Side-chain choices for a minibinder on a mixed greasy and charged face of a DUF433 domain

The target is a DUF433 domain-containing protein from the PVC group of bacteria, and the binder is a 73-residue helical minibinder. The chemical problem is that the site is not one kind of surface. Greasy side chains lie close to lysines and arginines, with a few acidic residues among them. A binder therefore has to bury oil, place negative charge near the basic residues, and keep its own acids away from the target's. No binding was measured here: the structures and the effects of the mutations all come from a structure prediction model.

Target sequence: MKTKTPTPTPHIWLDETGRAWIDDTNIKVIEVVLDKMRPERWTADQIYEAHDHYLSLAQIYAAFAYYYDHQAEFDEEIERQDRMVEEMRAQSLNSPGRQKLRAMGLIP

Starting binder: MKEIFKELRDELSDEQKELADKYAKKYGIAAVIFVLVLAEDLGISPEGILNEETVKKVHEKFTERDLERYLKN

At the start, binder helix 1 ran along target L101 and L106, with E11 in a salt bridge to target K100. Helix 3 met the target around M88, G97 and K100. The end of helix 4 and the loop after it sat near target W21, K28 and E31, and helix 5 lay over D82, M88 and R89. This design was the first baseline.

1. The first step combined E3R, L8S and Y70R. On helix 1, E3 lay against target L106 and L8 against target L101. On helix 5, Y70 covered target M88, R89 and S92, with hydrogen bonds to S92 and to R98. The triple mutant was predicted to bind far worse, and the baseline stayed. The model no longer placed any of the three new side chains with confidence. The mutations can't be separated, but Y70R brought positive charge towards target R89 and R98, so repulsion probably contributed.

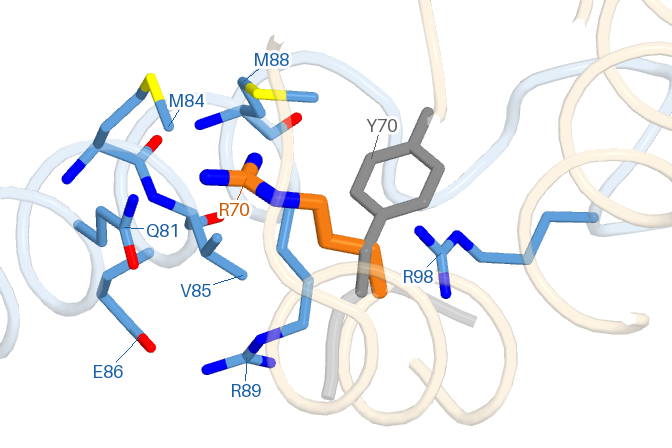
Close-up of Y70R laid onto the earlier design's pose, with the old side chain in gray, the new one in orange and target residues including M88, R89 and R98 in blue. The close-ups each come from a single predicted structure, whose polar contacts are dashed; a bond that most other predictions lack is treated as absent in the text.

2. Next came E40I, D66S and N73Q. E40, on helix 3, touched target G97 and K100 and formed a salt bridge with K100. D66, on helix 5, touched target Q81 and V85 but sat close to the like-charged D82. N73, at the chain end, touched target R89. Together they came out ahead in the prediction and became the new baseline. I40 gave up the salt bridge but reached P96 as well as G97 and K100, S66 hydrogen-bonded to Q81, and Q73 made only slight contact with R89. Removing the acid near D82 may have helped, though no single mutation can take the credit.

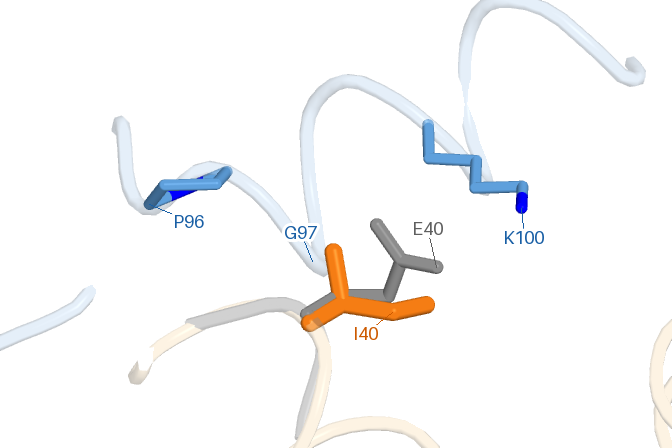
Close-up of E40I, with target residues P96, G97 and K100.

3. E64D shortened an acid at the start of helix 5. E64's backbone hydrogen-bonded to target E31, while its side chain sat near that residue's like charge. The prediction barely moved, so the baseline stayed. D64 kept the backbone bond and the awkward charge proximity, and gained some side-chain contact with E31. Keeping the same charge probably explains the small effect.

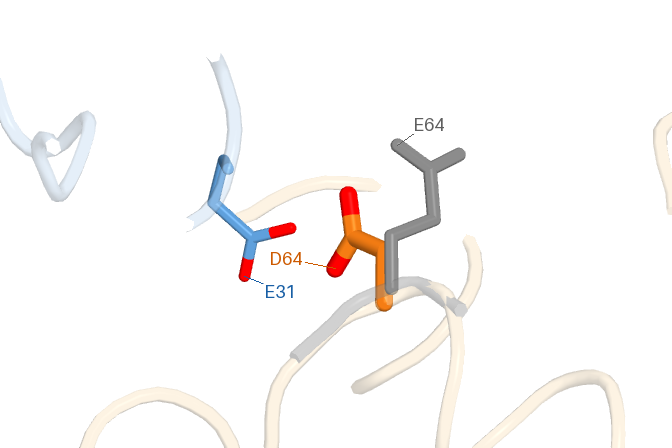
Close-up of E64D, with target residue E31.

4. V37H exchanged a small greasy residue on helix 3 for a polar aromatic one. V37 rested on target G97. The result was a near tie, and the baseline was kept. H37 touched G97 and L101 and hydrogen-bonded to the backbone of target R98. These extra contacts brought no predicted gain, and the contacts don't explain why.

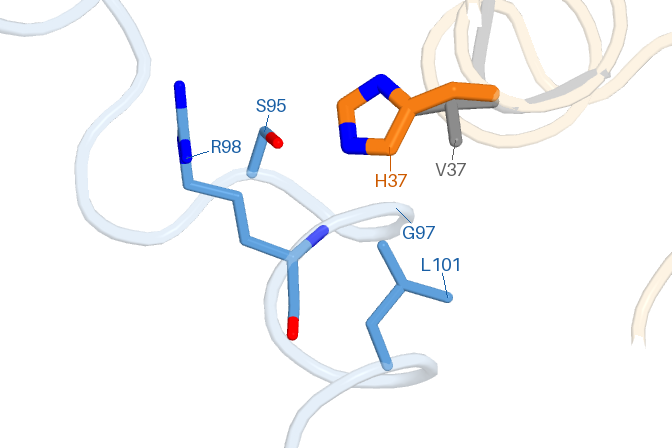
Close-up of V37H, with target residues S95, G97, R98 and L101.

5. T63S removed one methyl group in the loop before helix 5. T63 touched target I30, L34 and Q81, and its backbone hydrogen-bonded to Q81. The mutant came out behind in the prediction, and the baseline stayed. S63 kept the backbone bond and added a side-chain hydrogen bond to Q81, but lost its contact with I30 and L34. The likely reason is that the lost methyl had been covering greasy surface.

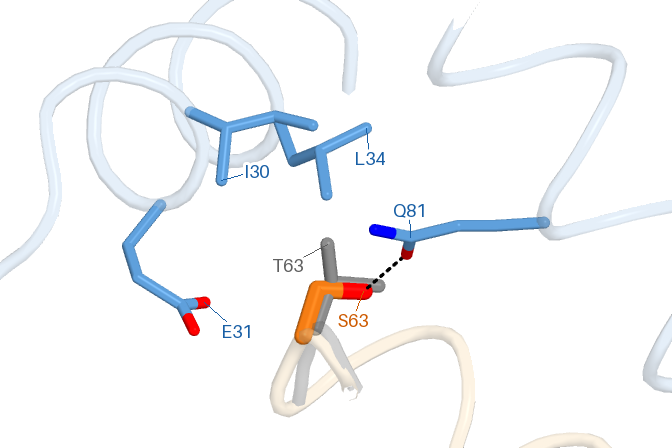
Close-up of T63S, with target residues I30, E31, L34 and Q81.

6. L8V trimmed a greasy side chain on helix 1 that lay against target L101. It was predicted to bind about as well as the baseline, which was retained. V8 had no steady contact with the target, presumably because it is shorter. Elsewhere, binder E60 gained a salt bridge with target K2, which may have offset the loss.

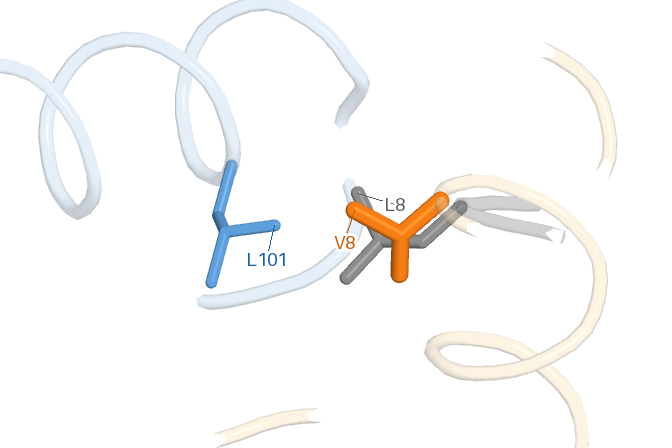
Close-up of L8V, with target residue L101.

7. I40M put a longer, more flexible greasy side chain at a helix 3 position that touched target P96, G97 and K100. There was no real change in the prediction, and the baseline stayed. M40 kept G97 and K100 but lost P96. The two side chains are similarly greasy, which probably accounts for the tie.

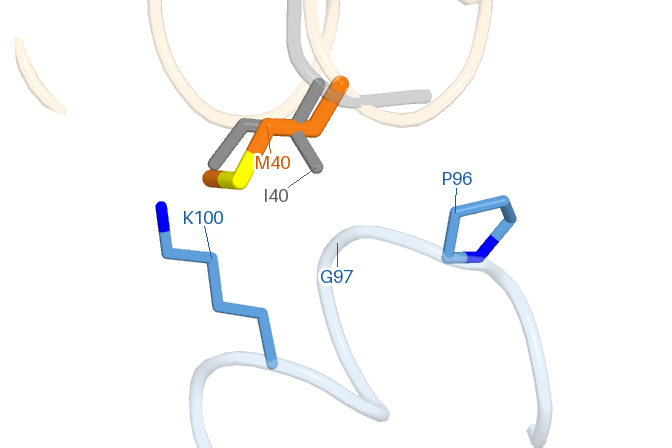
Close-up of I40M, with target residues P96, G97 and K100.

8. This step joined I40E, T63S and Q73N. I40 touched target P96, G97 and K100; T63 touched I30, L34 and Q81; Q73 had only light contact with R89. The combination was predicted to bind worse, and the baseline stayed. E40 formed a salt bridge with K100 but lost P96, S63 again lost I30 and L34, and N73 made faint contact with R89 and R98. Since T63S had also fallen behind alone, it probably accounts for part of the loss; the share of the other two is unknown.

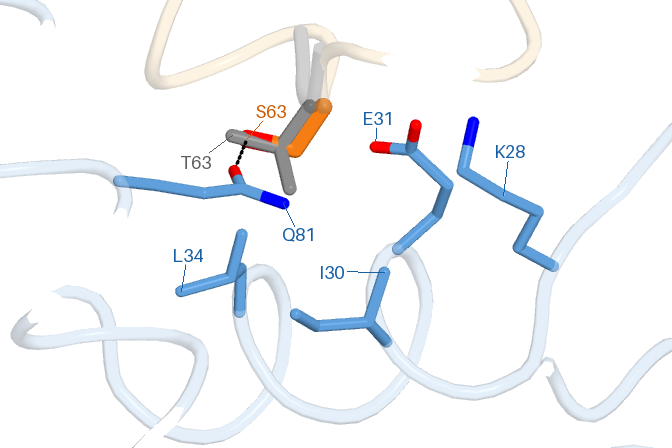
Close-up of T63S, with target residues K28, I30, E31, L34 and Q81.

9. L38Q, K56E and E60D came together. L38, on helix 3, and K56, on helix 4, had no steady contact with the target. E60, near the end of helix 4, touched target W21 and formed a backbone hydrogen bond to R19. The trio came out ahead in the prediction and became the new baseline. Q38 still touched nothing, E56 formed a salt bridge with target K2, and D60 formed salt bridges with K2 and R19 while keeping W21. Added negative charge near these basic residues is a plausible reason, but the group does not show which mutation mattered.

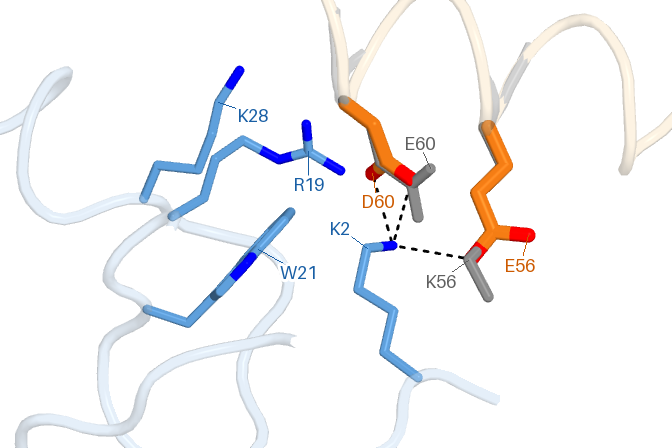
Close-up of K56E and E60D, with target residues K2, R19, W21 and K28.

10. E64D returned, now with S66A and K72L, all on helix 5. E64 had its backbone bond to target E31, S66 touched and hydrogen-bonded to Q81, and K72 lay loosely near I107 and P108. The triple mutant was predicted to bind worse, and the baseline stayed. D64 behaved as before, A66 touched Q81 without the hydrogen bond, and L72 made only light contacts. E64D had been neutral alone on the earlier baseline, so the lost hydrogen bond at 66 is a reasonable suspect, though not an isolated one.

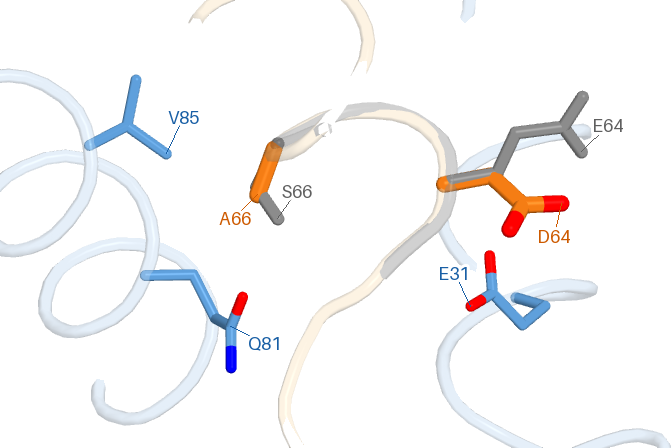
Close-up of E64D and S66A, with target residues E31, Q81 and V85.

11. L8F, Y27H and I40G changed three helices at once. L8 touched target L101, Y27 made slight contact with N26, and I40 covered P96, G97 and K100. The group fell behind in the prediction, and the baseline stayed. F8 reached K100 as well as L101, H27 was little different from Y27, and G40 kept only a faint contact with P96. Glycine has no side chain to cover that patch, which may explain the loss, but the three mutations were not separated.

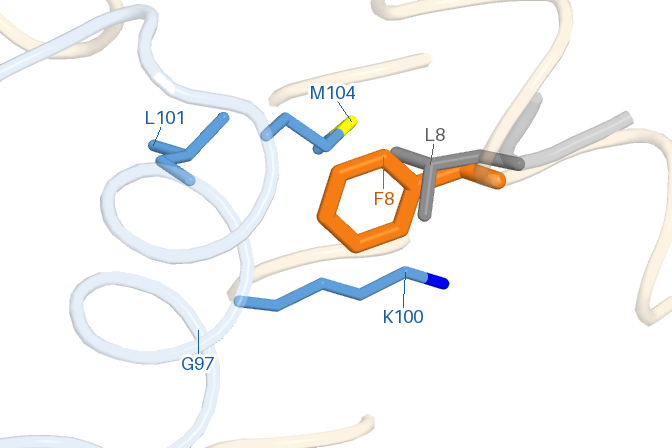
Close-up of L8F, with target residues G97, K100, L101 and M104.

12. E7M, H59E and Y70H were made together. E7, on helix 1, touched target M104 and L106. H59, on helix 4, lay on W21 and hydrogen-bonded to the backbone of N26. Y70 covered M88 and R89 and hydrogen-bonded to S92. The prediction was far worse than the baseline, which stayed. None of the three new side chains was placed reliably, so there are no new contacts to interpret. Losing the larger tyrosine may have hurt, but the other two mutations could be equally responsible.

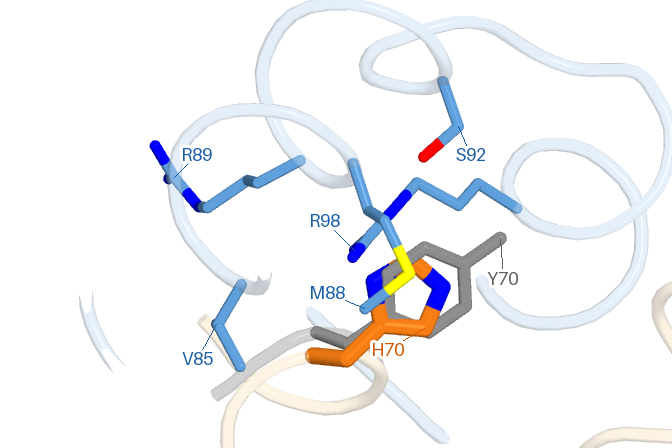
Close-up of Y70H, with target residues V85, M88, R89, S92 and R98.

13. E7M appeared again, with F62Y and R69H. E7 touched target M104 and L106. F62, in the loop before helix 5, lay on M84 and M88. R69, on helix 5, formed a salt bridge with D82. This set was predicted to bind worse, and the baseline stayed. M7 and Y62 kept their predecessors' contacts, whereas H69 lost the salt bridge and only grazed V85 and R89. That lost charge pairing is the likeliest cause, although the other two were never tested alone.

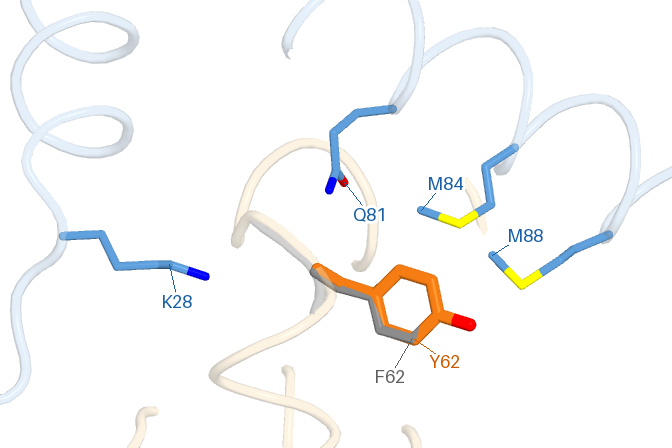
Close-up of F62Y, with target residues K28, Q81, M84 and M88.

14. Q16E, K61N and K72L formed the next group. Q16, on helix 2, had no steady contact with the target. K61, at the end of helix 4, made a backbone hydrogen bond to target Q81, and K72 lay loosely near I107 and P108. The result was level with the baseline, which was kept. E16 touched nothing, L72 was as loosely placed as K72, and N61 kept its backbone bond and added a hydrogen bond to R19. Most of the interface was untouched, which fits the small effect.

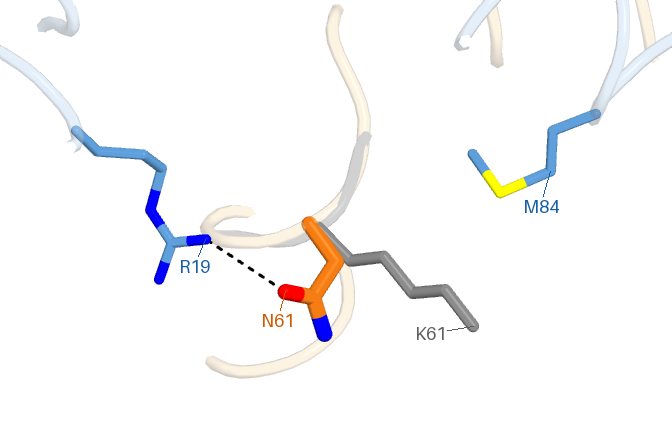
Close-up of K61N, with target residues R19 and M84.

15. V37S, D41N and Q73W were combined. V37 lightly touched target G97 and L101. D41, also on helix 3, hydrogen-bonded to S95 and to the backbone of G97, and Q73 was loosely near R89. The trio came out behind in the prediction, and the baseline stayed. S37 kept only a light touch on G97, N41 lost its bond to S95, and W73 lay on I107 and P108. Binder Y70 also lost its hydrogen bond to S92. Fewer polar links may be the reason, but no one mutation can be blamed.

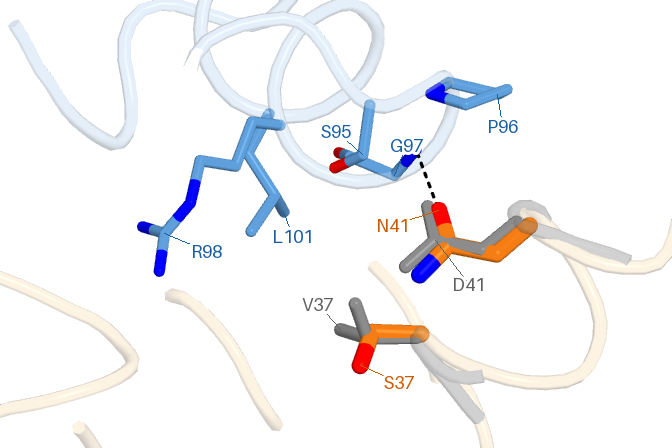
Close-up of V37S and D41N, with target residues S95, P96, G97, R98 and L101.

16. T63S was made alone once more, this time on the newer baseline. T63 still touched target I30, L34 and Q81. The mutant was again predicted to bind worse, and the baseline stayed. S63 again gained a side-chain hydrogen bond to Q81 and lost I30 and L34. The same explanation fits: the missing methyl left greasy surface less well covered.

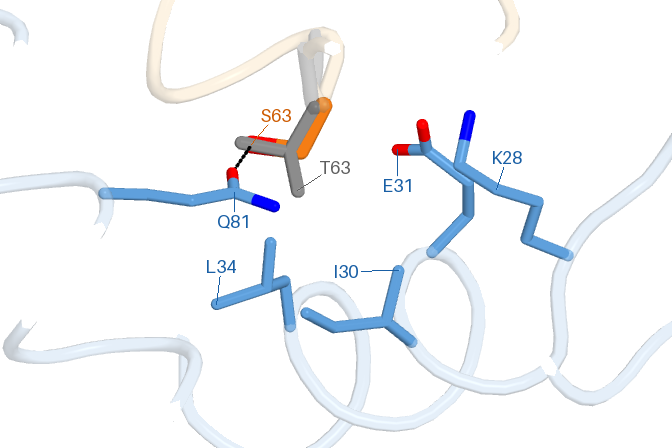
Close-up of T63S on the newer baseline, with target residues K28, I30, E31, L34 and Q81.

17. D60E restored the original glutamate on helix 4. D60 formed salt bridges with target K2 and R19, touched W21 and made backbone hydrogen bonds to R19 and K28. The prediction hardly changed, so the baseline stayed. E60 kept only W21. Despite the lost contacts, the two acids scarcely differed, so E60D probably contributed little to the gain in step 9. The contacts alone would not have suggested this.

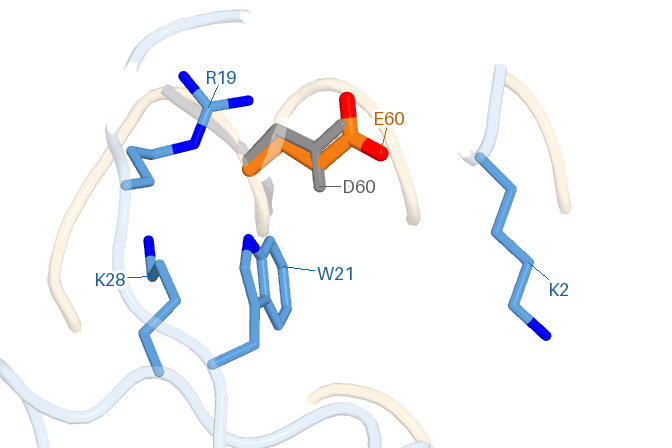
Close-up of D60E, with target residues K2, R19, W21 and K28.

18. L71F placed an aromatic ring near the end of helix 5. L71 only skimmed target R98 and I107. The mutant came out ahead in the prediction and became the new baseline. F71 settled against L101, while D60 lost its salt bridge with R19 and its contact with W21. The larger greasy surface of phenylalanine probably explains the gain.

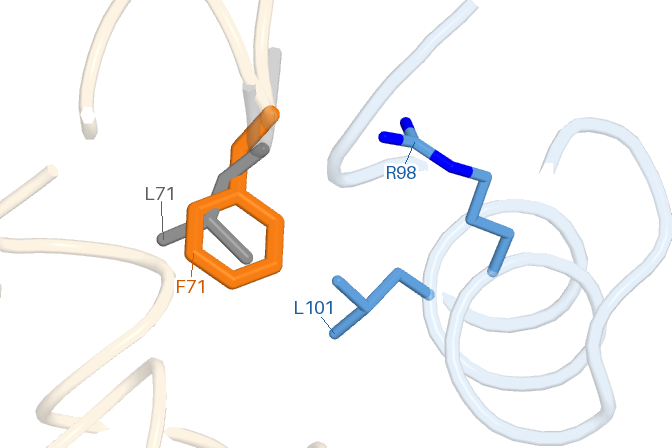
Close-up of L71F, with target residues R98 and L101.

The last baseline was the best design overall, and it is predicted to bind far better than the start. It carries E40I, D66S, N73Q, L38Q, K56E, E60D and L71F.

Final binder: MKEIFKELRDELSDEQKELADKYAKKYGIAAVIFVLVQAIDLGISPEGILNEETVEKVHDKFTERSLERYFKQ

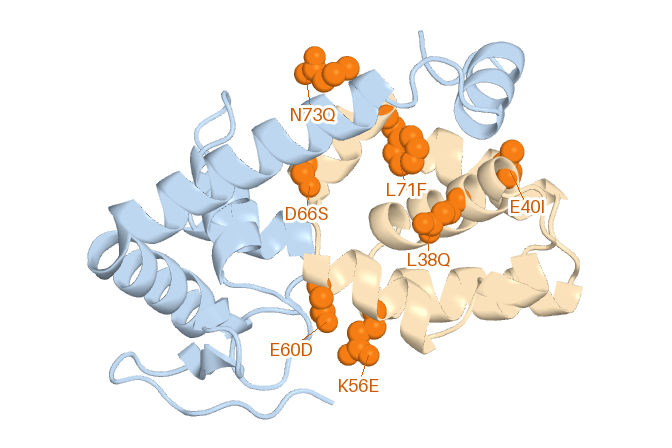
The whole final complex, with the target in pale blue, the binder in pale orange and the side chains that differ from the start as orange spheres.

What the predictions favor for this target is greasy cover with charges placed carefully around it. Position 71 has the clearest gain: an aromatic ring that reaches target L101. Position 63 has the clearest warning: threonine was preferred to serine on two baselines, so the small methyl against I30 and L34 is worth keeping. Position 40 accepted isoleucine or methionine equally; glutamate and glycine there appeared only in groups that fell behind, so the case against them is weaker. Position 8 tolerated leucine or valine, and position 37 valine or histidine.

Among the polar positions, 66 seems to suit a small side chain that can hydrogen-bond to Q81 without adding negative charge near D82, and 69 seems to suit an arginine facing D82. Both readings rest on grouped mutations. An acid at 56 can pair with K2 and arrived with a gain, but it was not tested alone. At 60, aspartate and glutamate were nearly equivalent. Tyrosine at 70 is best left in place, since both groups that replaced it were predicted to bind far worse, though other mutations came with each. The main things to avoid are positive charge near R89 and R98, negative charge near D82, and trading greasy contact for a single new hydrogen bond.